Researcher: The target is 4-oxalocrotonate tautomerase from Symbiobacterium: MHRERSDRPMPFVTVDHFAGVDPQVRRLLQQRVAQVVVETLGAPPENVRVFTRAFSPEDAYRGDGDAAAALPMIRVELMSGRPLELKRRLMVALARTVAETLEVDVAQIRTVMYENEPYHFCFGETPR

The starting antibody Fv is: VH: EVQLVESGGGLMRPGGSLKLSCAASGFDLSKFSMSWVRQTPEKRLEWVAYIRRIGGIPYYADTEKGRFTISRDNAKNTLYLQLSSLKIEDTAMYYCVRPPDPKNPKYYWGQGTSVTVSS VL: DIKMTQSPSSMYASLGERVTFTCKASQDIYKQLSWFQQRPGKSPKTLIYRASKLIDGVPSRFSGSGSGQDYSLTISSLEYEDMGVYFCLQNFKQPGTFGGGTKLELK

Where does it sit?

Modeller: Its heavy chain covers the target's helical Gln24, Val25 and Leu28 and the stretch from Glu100 to Asp105; its light chain meets Pro57. All structures and binding effects here are model predictions, not measurements. Numbering is sequential along each chain, and residues not marked heavy or light are the target's.

Researcher: The first trial is heavy I57V + light R50L + light F92Y. Heavy Ile57 packs against Gln24, Val25 and Leu28, light Phe92 against Pro57, and light Arg50 has no steady partner. Does this bind less well?

Modeller: Yes, far less well in prediction, with no reliable pose. Valine may underfill the helix surface, but any of the three could be responsible.

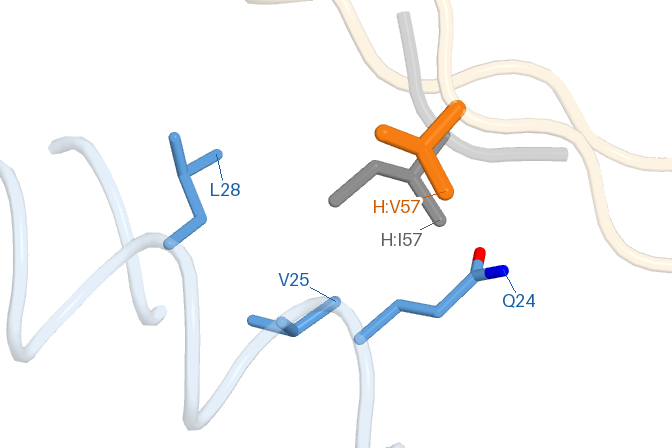
Heavy I57V overlaid on the earlier pose near Gln24, Val25 and Leu28, with old side chains gray, new orange and target residues blue. Dashes in these pictures mark polar contacts in a single prediction; a bond that most other predictions lack is treated as absent in the text.

Researcher: In heavy Y59R + light Y30M, the tyrosines respectively graze Asp22 and rest on Pro57. Tighter, looser or the same?

Modeller: Predicted much looser. The placement is too uncertain to say why.

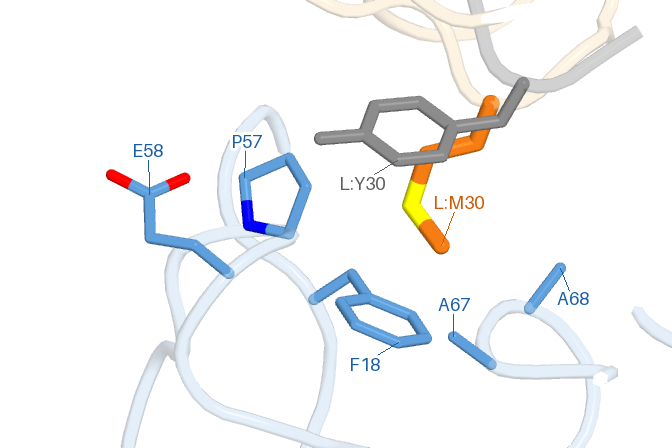
Light Y30M with Phe18, Pro57, Glu58, Ala67 and Ala68.

Researcher: Does heavy Y50F + light Y30M reduce the hold? Heavy Tyr50 packs against and hydrogen-bonds to Glu103; light Tyr30 meets Pro57.

Modeller: Yes, the computed hold drops sharply and the pose is unresolved. Phenylalanine lacks the bonding hydroxyl, though that loss isn't tested alone.

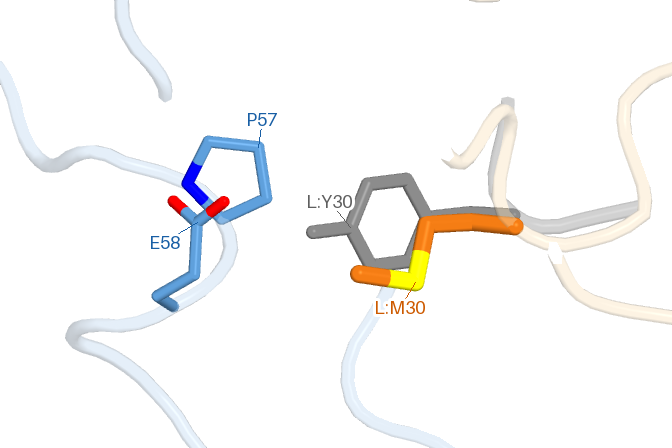
Light Y30M overlaid on the earlier pose beside Pro57 and Glu58.

Researcher: Light Y30E + F92Y changes both rings on Pro57. Stronger or weaker?

Modeller: Much weaker, the model says, without a trustworthy pose. Glutamate may suit neither nonpolar Pro57 nor acidic Glu58.

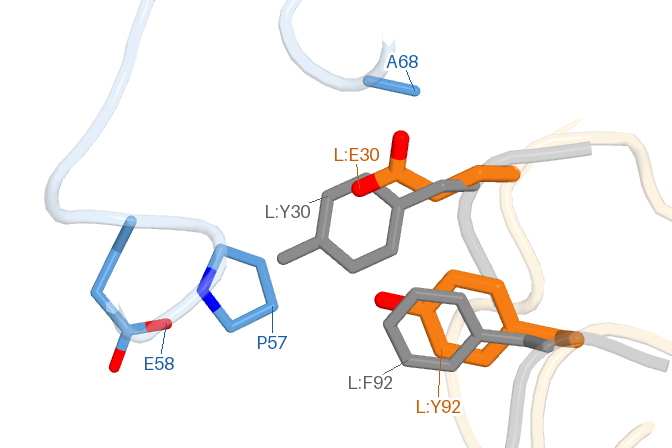
Light Y30E and F92Y near Pro57, Glu58 and Ala68.

Researcher: What happens with heavy Y50L + heavy R52Y + heavy I57W + light Y30V? Besides the contacts described, heavy Arg52 in CDR-H2 salt-bridges Glu103, bonds to Thr101's backbone and touches Val25.

Modeller: Predicted binding falls steeply, and no clear pose emerges. Removing two polar partners of Glu103 plausibly hurts, as could crowding by tryptophan.

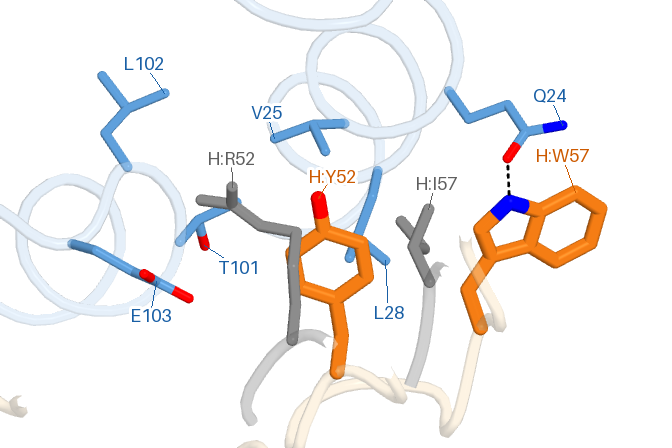
Heavy R52Y and I57W among Gln24, Val25, Leu28, Thr101, Leu102 and Glu103.

Researcher: Heavy Arg53 brushes Glu100 and Glu103, and heavy Tyr59 brushes Asp22. Does heavy R53Y + Y59M strengthen or weaken binding?

Modeller: It is predicted to weaken it greatly, leaving the pose uncertain. Such faint contacts explain little, though arginine's charge may complement the glutamates.

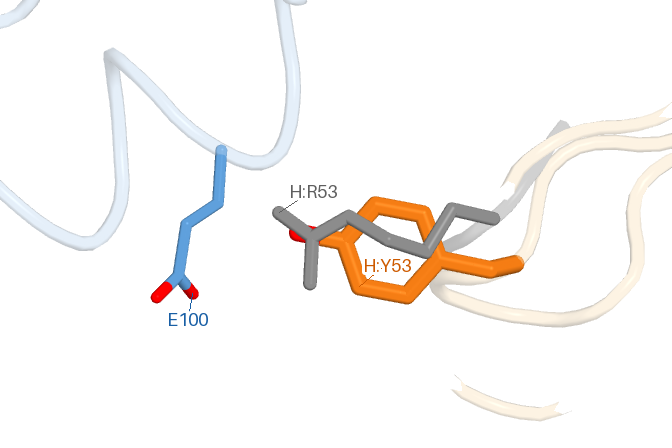
Heavy R53Y beside Glu100.

Researcher: Next is heavy I54L + heavy P102T + light Q32M + light G96P. Heavy Ile54 contacts Arg32, Glu100 and Thr101; heavy Pro102 contacts Val104 and Asp105. Light Gln32 grazes Ala68, and light Gly96 has no partner. Is binding poorer?

Modeller: No, it is predicted about equal, but in a different pose. Heavy Leu54 moves to Val104 and Asp105, heavy Thr102 hydrogen-bonds to Glu103, and light Met32 meets Leu28; light Pro96 stays free. New contacts seem to offset old ones. The starting design remains the best design so far.

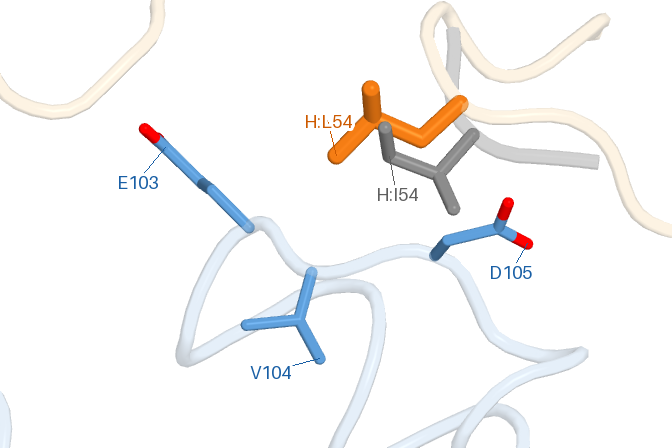
Heavy I54L near Glu103, Val104 and Asp105, with the old binder overlaid on the new pose.

Researcher: Your verdict on heavy Y50N + light D28N + light Y30M + light K93Q? The tyrosines contact Glu103 and Pro57 respectively; the other two touch nothing steadily.

Modeller: Predicted tighter, so all four carry forward. In CDR-L1, light Met30 spreads across Phe18, Pro57, Ala67 and Ala68, while light Asn28 hydrogen-bonds to Glu58. Light Gln93 meets Gly20, and heavy Asn50 lets go of Glu103. Flexible methionine suits that nonpolar patch, but it appears in two poor variants too. Perhaps it needs these companions, such as an amide replacing an acid near Glu58.

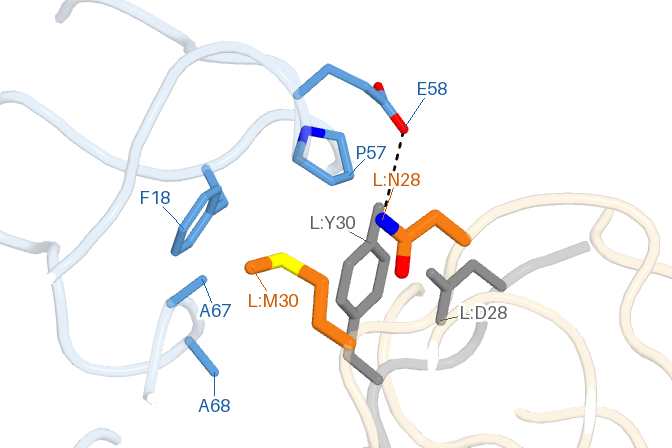
Light Y30M and D28N with Phe18, Pro57, Glu58, Ala67 and Ala68.

Researcher: Does heavy R53Y + heavy G55A + light R50F loosen that design's hold? Heavy Arg53 skims the glutamates, heavy Gly55 skims Leu28, and light Arg50 now salt-bridges Asp66.

Modeller: Yes, drastically in the model, with no dependable pose. Losing two positive charges near acids is one possible cause.

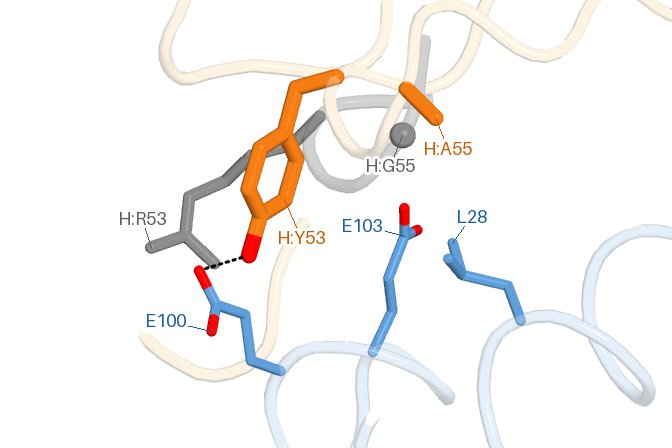
Heavy R53Y and G55A near Leu28, Glu100 and Glu103.

Researcher: Heavy R53N + P102I replaces that arginine and the CDR-H3 proline on Val104 and Asp105. Stronger or weaker?

Modeller: Computed to be far weaker, with placement unclear. Every replacement of heavy Arg53 accompanies a large drop, though never alone; losing proline might also slacken the loop.

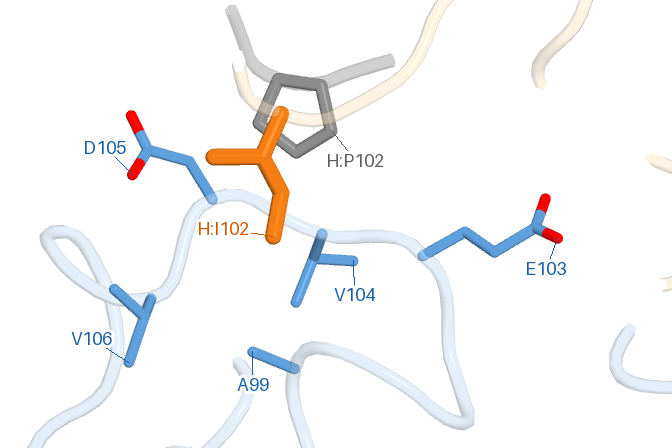
Heavy P102I with Ala99, Glu103, Val104, Asp105 and Val106.

Researcher: What about heavy S33P + light N28K + light Q32K? The old residues respectively bond to Glu103, bond to Glu58 and graze Ala68.

Modeller: Predicted binding goes down. Heavy Pro33 touches Glu103 but cannot donate a hydrogen bond, neither lysine finds a partner, and light Gln93 leaves Gly20. Positive charge near acids evidently isn't enough.

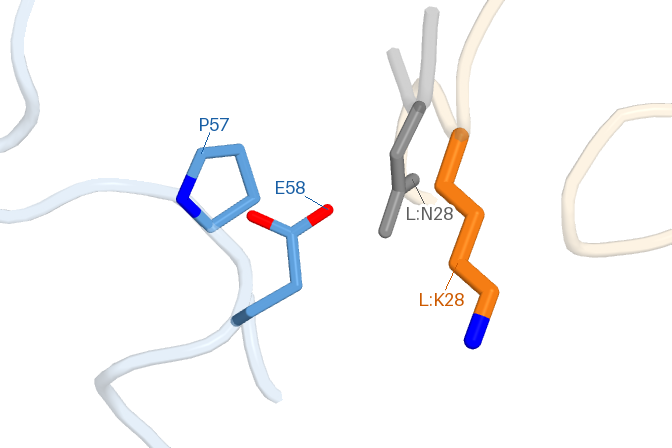
Light N28K beside Pro57 and Glu58.

Researcher: In heavy Y59R + P100K, neither old residue has a steady contact in the best design so far. Does binding strengthen or weaken?

Modeller: It is predicted to strengthen, and both are kept. Heavy Arg59 salt-bridges Asp22, heavy Lys100 stays unpaired, and light Gln93 gains a bond to Ala19's backbone. The bridge is a likely contributor, but this arginine also features in a poor earlier variant, so context seems to matter.

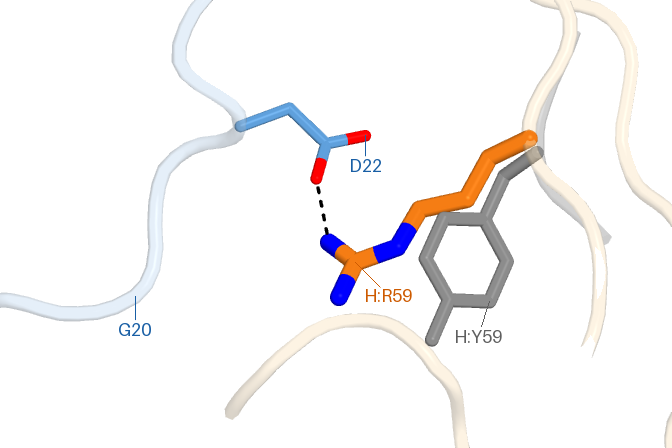
Heavy Y59R near Gly20 and Asp22.

Researcher: Take heavy F32Y + light F92S + light Q94M. Heavy Phe32 is free, light Phe92 rests on Pro57, and light Gln94 brushes Glu103. Does it bind less well?

Modeller: No, it is predicted to bind better, and all three stay. Heavy Tyr32 and light Ser92 make no steady contact, light Met94 grazes Gly20, and light Gln32 settles against Ala68. The smaller serine may give CDR-L1 room, but the contacts don't clearly explain the gain.

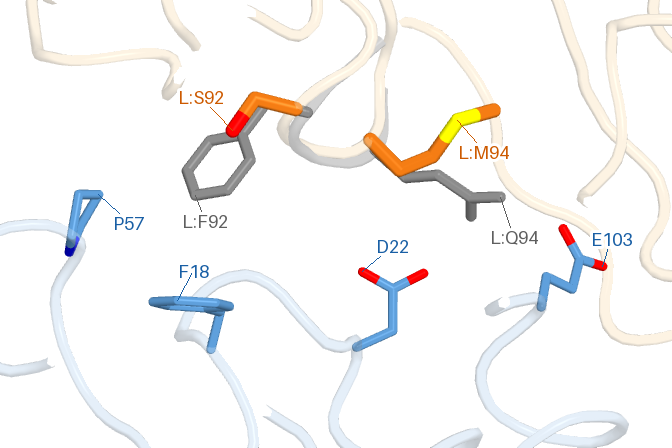
Light F92S and Q94M with Phe18, Asp22, Pro57 and Glu103.

Researcher: And heavy K103N + light M30Y + light I55L? Only the methionine has steady contacts, across its nonpolar patch. Tighter or looser?

Modeller: Predicted far looser. Light Tyr30 reaches only Pro57, light Asn28 loses Pro57 and Glu58, and light Gln32 loses Ala68. The other two mutations touch nothing, so I suspect the rigid ring displaces CDR-L1.

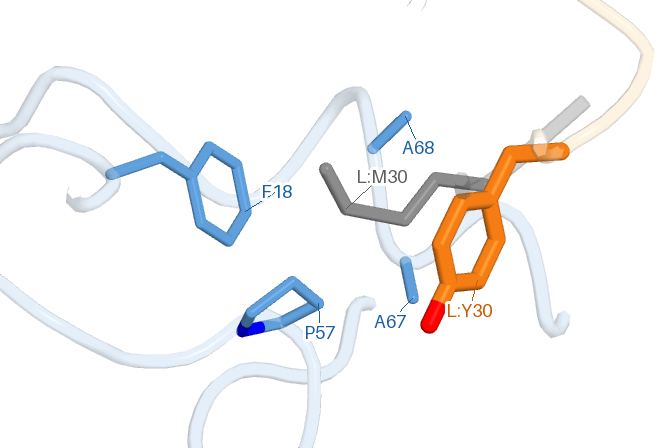
Light M30Y with Phe18, Pro57, Ala67 and Ala68.

Researcher: Which design is best overall?

Modeller: The one from the thirteenth trial, predicted to bind far better than the start, with a confident interface: VH: EVQLVESGGGLMRPGGSLKLSCAASGFDLSKYSMSWVRQTPEKRLEWVANIRRIGGIPRYADTEKGRFTISRDNAKNTLYLQLSSLKIEDTAMYYCVRPKDPKNPKYYWGQGTSVTVSS VL: DIKMTQSPSSMYASLGERVTFTCKASQNIMKQLSWFQQRPGKSPKTLIYRASKLIDGVPSRFSGSGSGQDYSLTISSLEYEDMGVYFCLQNSQMPGTFGGGTKLELK

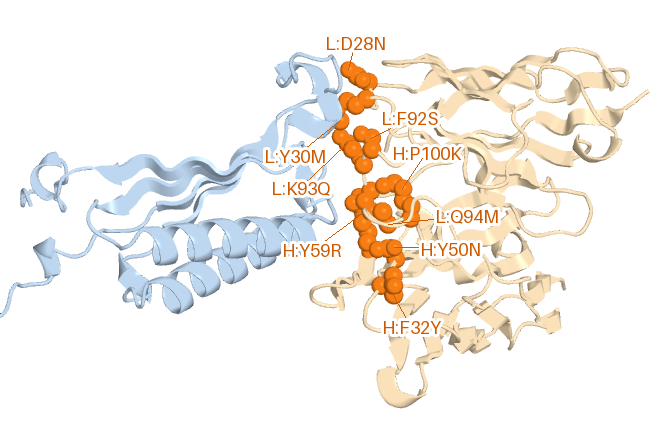
The final complex, target pale blue and binder pale orange, with side chains changed from the start as orange spheres.

Researcher: What does this target want?

Modeller: The predictions favor well-placed partners for its acids: heavy Ser33 and Arg52 for Glu103, heavy Arg59 for Asp22, and light Asn28 for Glu58. They favor nonpolar packing from heavy Ile54, Ile57 and Pro102, and flexible light Met30 on the Phe18 patch, flanked by light Gln32 and Gln93. Heavy Tyr50 and light Phe92 appear dispensable.

They argue against replacing heavy Arg53, restoring tyrosine at light 30, or putting lysines at light 28 and 32. Every trial combines mutations, so each preference is an inference that may depend on its neighbours.